Shaping a minibinder against a PolB-like exonuclease domain

The target is a predicted 3'-5' exonuclease PolB-like domain-containing protein from Bacteroidota, possibly just one domain of it. Its site spans helices and loops, mixing aromatic and charged side chains.

Target sequence: MLDQTRIEDILFLDIETVPQWEDFRQLDETSKAFWDKKSAYFRKEDQSPADVYERAGIYAEFGKIVCISVGSVIVRGGVRLFRSKSFAGHDEQQLLAEFGRMIDKSFSSDHPRFTNLCGHNVKEFDIPYICRRMLVNGVPIPTVLDVSGKKPWEVRFLDTLDLWKFGDYKNYTSMALLTHIFGIPTPKDDIDGSQVAKVYYGEGDLERIAIYCEKDVLATAQLLLRFKGEPLIDPLNVERAV

The starting binder, our first lead, has 63 residues and three helices: NDDDEEEREEQKERLRDFFDEAFNGGGKVSFDEMYRLRDELEERGRDELLDHLQALMRWLAKQ

Computed backbone of the complex, before any changes:
Amino acid sequence: MLDQTRIEDILFLDIETVPQWEDFRQLDETSKAFWDKKSAYFRKEDQSPADVYERAGIYAEFGKIVCISVGSVIVRGGVRLFRSKSFAGHDEQQLLAEFGRMIDKSFSSDHPRFTNLCGHNVKEFDIPYICRRMLVNGVPIPTVLDVSGKKPWEVRFLDTLDLWKFGDYKNYTSMALLTHIFGIPTPKDDIDGSQVAKVYYGEGDLERIAIYCEKDVLATAQLLLRFKGEPLIDPLNVERAV
Amino acid sequence: NDDDEEEREEQKERLRDFFDEAFNGGGKVSFDEMYRLRDELEERGRDELLDHLQALMRWLAKQ
């Protein structure tokens, strides 16, 4: 049960992804053919592969990570605060390398800062996506993220979607619905995931994406606090790390 | 056979509608309707359509 894991020992995580290129026309001919074939399954009759290329970010093979946000609960002067940090940029390899080094240090075998990773549907979306992009970019996968060859009790993931299932393994529940029913302010108050590509390529606004991603990280932490029966973190006690 | 091909095309059209609603319709997609399609695709062994639907559902859960 969650009683054995202190909220302060959990690193919360979320990612934001976009298509690898701004415009379908930038793809080489082989990549255009793969996307044409892939998107044919979900294109309406009047849609070209180019028309739906903004959707490519949902697949690790056609997308890339532009932001990974992490956060944790700390205690300062007897008050719980939430601190978040973003690894955001245009150079996916560098972003993943920096994130990977932070993870290796934070989950080191000697003196780990954290015992668990947590996110919403992190087991099926974020972690696989990160690992796949690390392989593509030639970045070593941190041991804590690599589930291959591990026994179930060696995996240190907490997943707010998975925790909500209670044996109903086919059920998906959105972050938006869960935050609503638990009275947590929605992280989708400016942009949502379908708009990230437009903000990245059209506006060039990585900072707005990072803020959105950090809001999702906070919302996940607030959900887990509600699942543990503990008080929410006061919105005034949220800070961004340097 | 013709009945099987017709069913597959109907299922593809429903999948296309879910994607369009998710990205162009303000994200107003019913998980209950997607579950019904998922169950049909699983029963028929339509692995490619199922993979796309599951990718969409995994992403939508984060919204």

Every structure here is computed, and every outcome reflects a model's assessment of the interface rather than a measurement. Binder residues are given by position, while names such as Y41 always belong to the target. Each variant is made from the current lead and compared with it.

Problem: How would binding shift with R to Y at position 8, F to L at 23 and A to P at 61? The arginine grazes Y41, the phenylalanine contacts R55 and I58, and the alanine sits against N121 and Y172, its backbone hydrogen-bonded to H120 and M175.

Solution: It would likely weaken. Leucine loses I58, and proline meets L161 but gives up H120, N121 and Y172. Proline's constrained backbone may fit poorly here, though the smaller leucine could also matter.

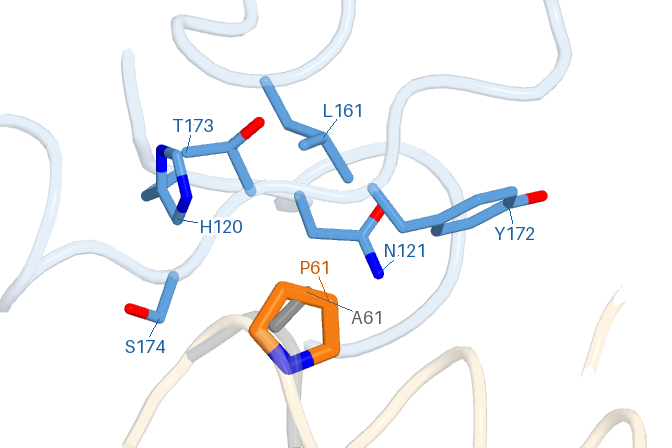
A to P at position 61 near H120, N121, L161 and Y172, with the old side chain gray, the new orange and target residues blue. Throughout, dashed lines are the polar contacts of just the one model drawn; the discussion ignores those that don't recur across predictions.

Problem: Do D to E at position 20, F to Y at 23 and R to K at 58 improve affinity? The aspartate engages K44, Q47 and R55, the phenylalanine R55 and I58, and the arginine N121, E124 and Y172.

Solution: No, predicted affinity is about equal. Glutamate and lysine preserve charge and partners, probably explaining the tolerance, while tyrosine trades I58 for S194.

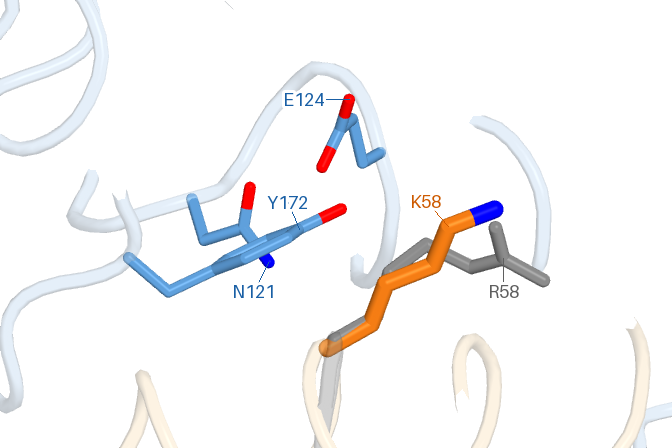
R to K at position 58, with N121, E124 and Y172.

Problem: Are D to G at position 17 and M to A at 57 likely to harm binding? The aspartate forms a salt bridge with K44, and the methionine rests against Y172.

Solution: No, they are likely neutral. Alanine still reaches Y172, and the lost bridge seems dispensable.

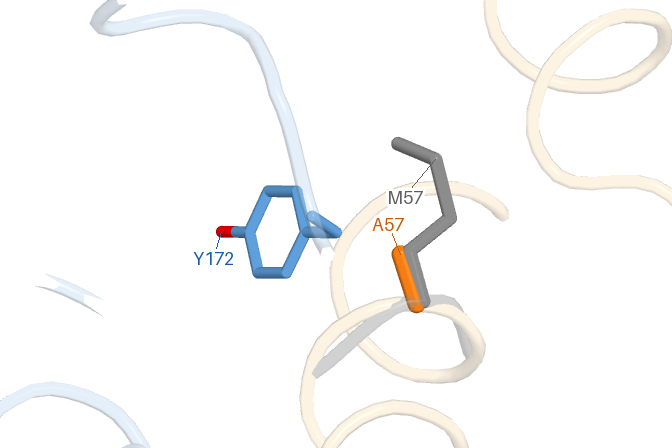
M to A at position 57, beside Y172.

Problem: Do F to N at position 31 and Q to F at 63 help or harm? The phenylalanine contacts Y172, and the terminal glutamine hydrogen-bonds to the backbones of A176 and G193.

Solution: Neither, really, in the prediction. Asparagine only brushes Y172, while the new phenylalanine lies against G193 and keeps the A176 bond, which needs only backbone atoms.

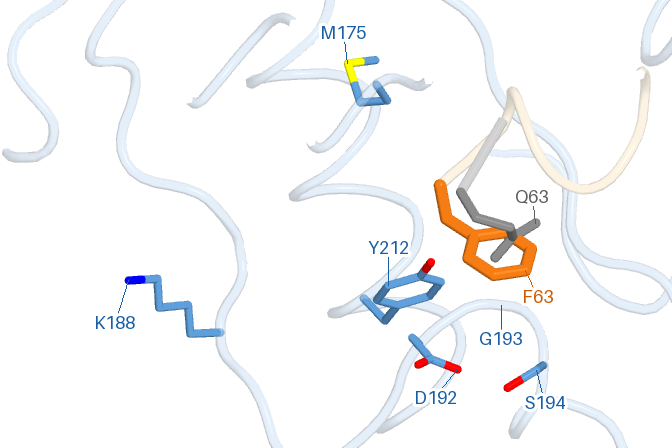
Q to F at position 63, near M175, G193 and Y212.

Problem: How would binding respond to Y to L at position 35 and L to P at 60? The tyrosine hydrogen-bonds to N171 and the Y172 backbone, and the leucine skims S174.

Solution: It would likely weaken greatly. Both tyrosine bonds vanish, and position 61 loses H120 and Y172. Proline plausibly distorts the third helix, although the two mutations cannot be separated.

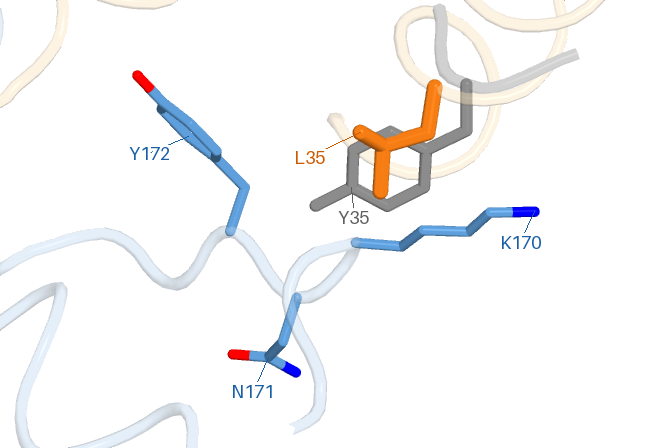
Y to L at position 35, with K170, N171 and Y172.

Problem: Is affinity better with R to V at position 58 and K to H at 62? The arginine contacts N121, E124 and Y172, while the lysine bridges D14 and D126, lies along F125 and bonds to the H120 backbone.

Solution: No, predicted affinity is poorer. Valine keeps the arginine's partners, but histidine replaces both salt bridges with hydrogen bonds and loses H120. This acidic region probably prefers a full positive charge.

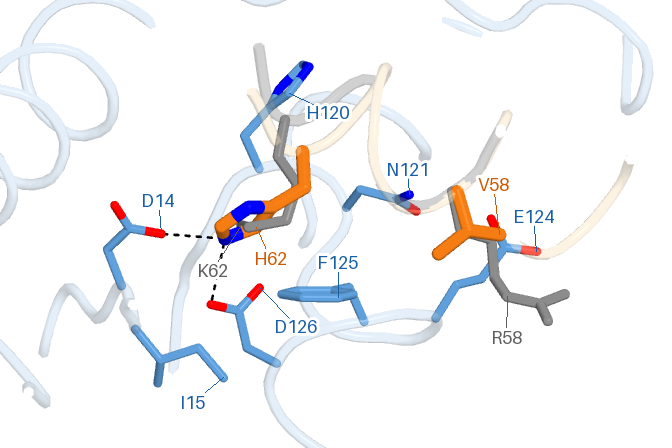
K to H at position 62 and R to V at 58, with D14, E124, F125 and D126.

Problem: Should we expect harm from Y to M at position 35 and A to V at 55? The tyrosine bonds to N171 and Y172, and the alanine touches Y59.

Solution: No, they are likely beneficial, and this variant becomes the current lead. Methionine settles against N171 and Y172, so the tyrosine's bonds appear replaceable. Valine reaches I58 as well as Y59, perhaps filling a hydrophobic gap.

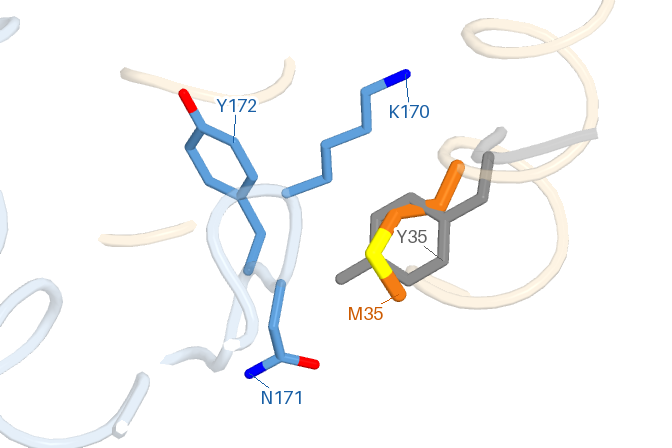
Y to M at position 35, beside K170, N171 and Y172.

Problem: Do R to F at position 8 and S to D at 30 help or harm? The arginine grazes Y41, and the serine, in a loop, has no lasting partner.

Solution: Neither, by prediction. Both new residues stay clear of the target, presumably why little changes.

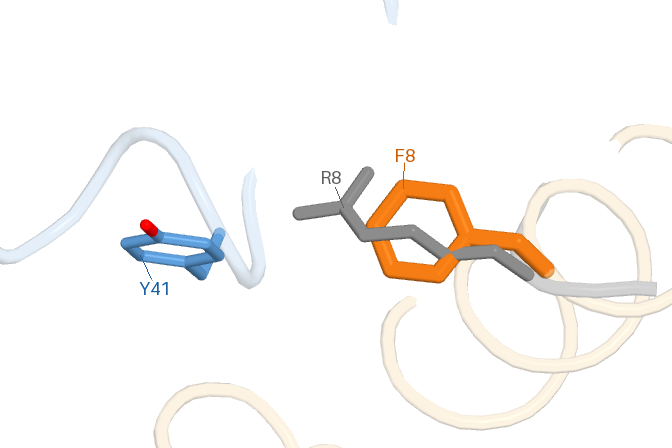
R to F at position 8, with Y41.

Problem: How would binding shift with F to A at position 23, V to M at 55 and R to E at 58? The phenylalanine covers R55 and I58, the valine I58 and Y59, and the arginine lies against E124, its backbone bonded to N121.

Solution: It would probably weaken sharply. Methionine adds F125, but alanine all but leaves the target, and glutamate puts negative charge beside E124. Lost packing and repulsion are both plausible causes.

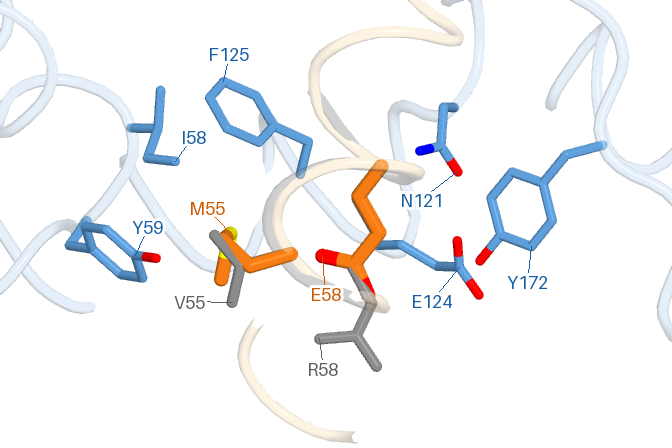
R to E at position 58 and V to M at 55, with I58, Y59, E124 and F125.

Problem: Do F to R at position 19 and R to H at 38 raise affinity? The phenylalanine on the first helix contacts F42 and R55, and the arginine lies along K170, bonding to its backbone.

Solution: No, computed affinity is poorer. The new arginine keeps only F42, histidine disengages, and position 20 loses Q47. A positive charge may sit badly between hydrophobic F42 and positive R55.

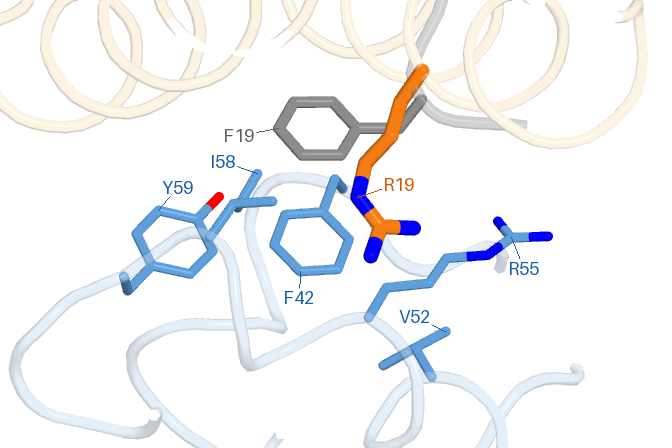
F to R at position 19, near F42, R55 and I58.

Problem: Are E to L at position 13 and Q to P at 63 likely to be harmful? The glutamate brushes K44, and the glutamine bonds to the A176 and G193 backbones.

Solution: Yes, likely harmful. Leucine finds no partner. Proline touches H120, M175 and D216 but loses both bonds, and position 61 loses its M175 bond. Unlike the earlier phenylalanine, proline has no amide hydrogen, which may explain the difference.

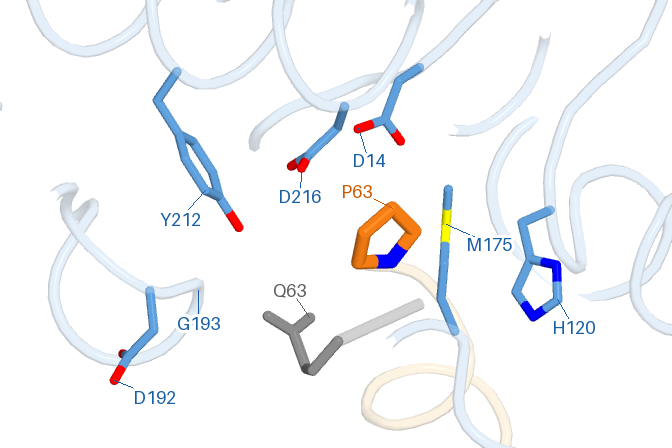
Q to P at position 63, with H120, M175, G193 and D216.

Problem: Do N to D at position 24 and R to F at 46 help or harm? The asparagine skims E54 and R55, and the arginine lies off the interface.

Solution: Neither is the prediction. Phenylalanine stays uninvolved, and aspartate gains a salt bridge with R55, perhaps offset by nearby E54.

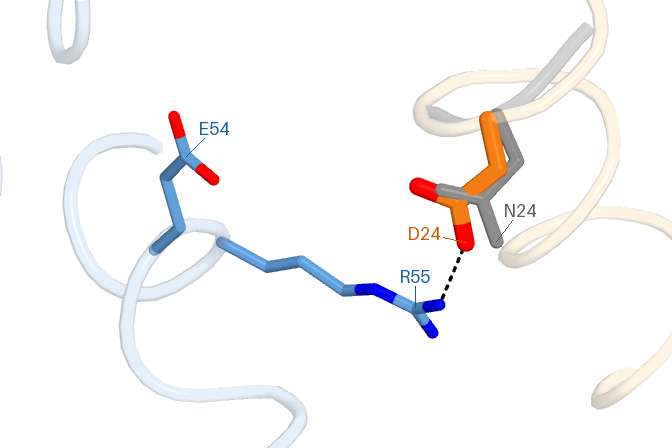
N to D at position 24, beside E54 and R55.

Problem: What happens to binding with F to Y at position 23, G to E at 26 and D to V at 39? The phenylalanine contacts R55 and I58, the loop glycine grazes D192, and the aspartate bridges K170.

Solution: It would likely weaken. Tyrosine again swaps I58 for S194, and the other two make no stable contact. Since that tyrosine was tolerated before, suspicion falls on the lost bridge or lost loop flexibility.

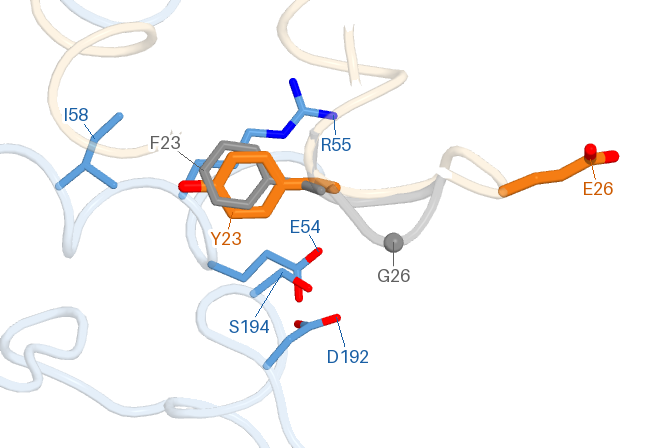
F to Y at position 23 and G to E at 26, with R55, I58, D192 and S194.

Problem: Do A to L at position 22 and A to F at 61 give better affinity? The first alanine brushes S194, and the second bonds through its backbone to H120 and M175.

Solution: No, predicted affinity is far poorer. Leucine still only brushes S194. Phenylalanine presses against Y172, T173 and S174, the M175 bond disappears, and position 62 loses H120. The ring is probably too bulky here.

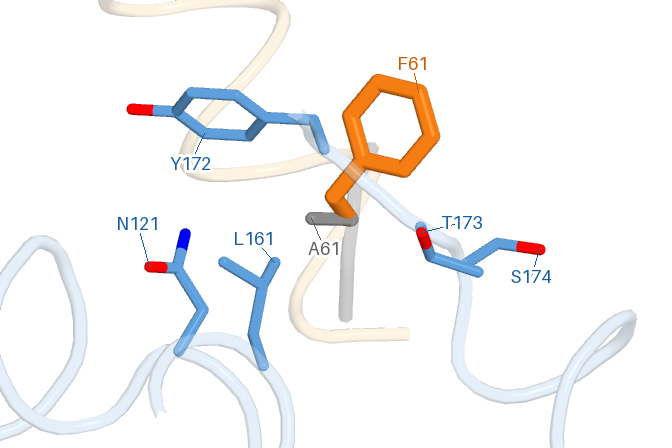
A to F at position 61, among N121, L161, Y172, T173 and S174.

Problem: Is harm likely from R to F at position 8, R to I at 16 and D to E at 20? The first arginine grazes Y41, the second lies across F42, R43 and K44, bonding to the R43 backbone, and the aspartate engages K44, Q47 and R55.

Solution: No, they are likely beneficial, giving a new lead. Phenylalanine makes no firm contact, glutamate keeps all three partners but not the K44 salt bridge, and isoleucine keeps the packing without the hydrogen bond. The mutations at 8 and 20 appeared in neutral variants, so removing a positive charge beside R43 and K44 is a plausible, unproven explanation.

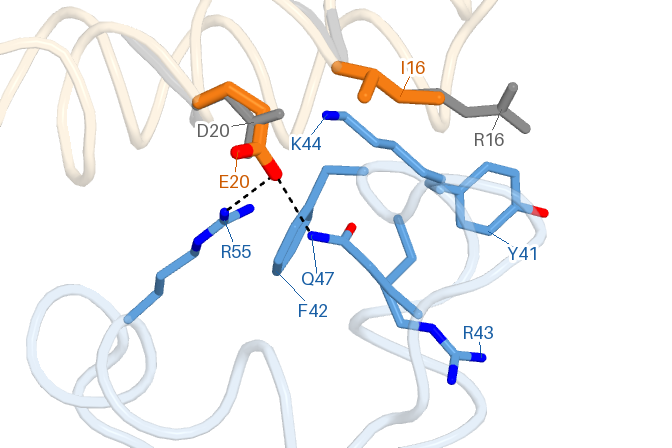
R to I at position 16 and D to E at 20, with F42, R43, K44, Q47 and R55.

Problem: Do F to I at position 19 and M to W at 57 help or harm? The phenylalanine spans F42, R55 and I58, and the methionine touches Y172.

Solution: They are predicted to harm, and badly. Isoleucine loses I58, and position 20 loses K44 and its R55 bridge. Tryptophan still meets Y172, so the missing ring at 19 or extra bulk at 57 could be responsible.

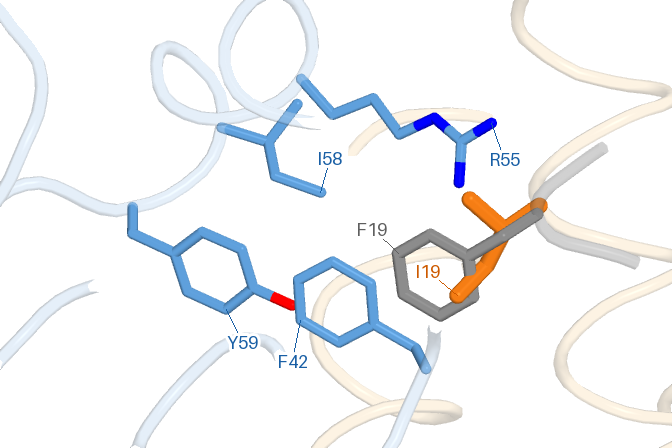
F to I at position 19, with F42, R55, I58 and Y59.

Problem: How would binding shift with E to A at position 43 and H to N at 52? The glutamate has no regular partner, while the histidine contacts K38, Y41, F42 and Y59, hydrogen-bonding to Y59 and the K38 backbone.

Solution: It would probably strengthen, and this variant takes the lead. Alanine stays off the target, and asparagine keeps only F42 and the Y59 bond. The contacts do not explain the gain.

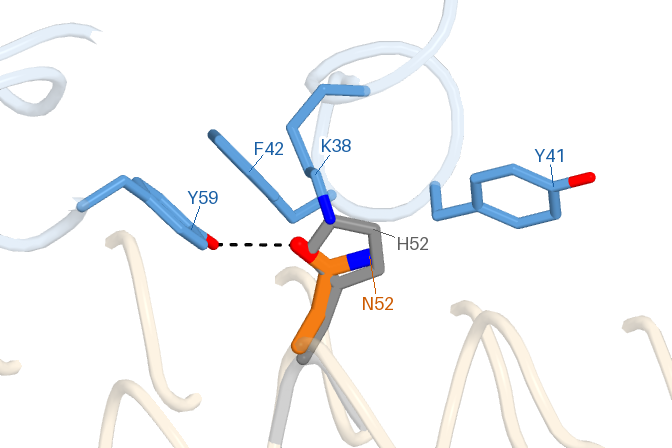
H to N at position 52, with K38, Y41, F42 and Y59.

That variant is the best overall, with a confidently modelled interface and far better predicted binding than the start. It carries F at position 8, I at 16, E at 20, M at 35, A at 43, N at 52 and V at 55.

Final sequence: NDDDEEEFEEQKERLIDFFEEAFNGGGKVSFDEMMRLRDELEARGRDELLDNLQVLMRWLAKQ

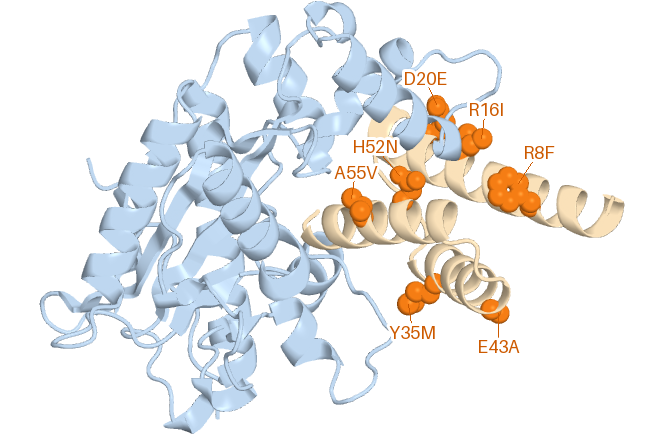
The final complex, with the target pale blue, the binder pale orange and the changed side chains as orange spheres.

What does this target want? Since mutations came in groups, single-position preferences are inferences. On the first helix, the predictions favor isoleucine at 16, aromatic rings at 19 and 23 against F42, R55 and I58, and an acid at 20 for Q47 and R55. On the second, they favor methionine at 35 beside N171, with arginine at 38 and aspartate at 39 engaging K170.

On the third helix, they favor asparagine at 52 bonded to Y59, valine at 55, a positive residue at 58 beside E124, a small alanine at 61 and lysine at 62 for D14 and D126. Tryptophan at 59, never varied, contacts I58, F125, G193 and S194. The predictions disfavor proline at 60, 61 or 63, large rings at 57 or 61, an acid at 58, and anything that breaks the tail's backbone bonds to H120, M175 and A176.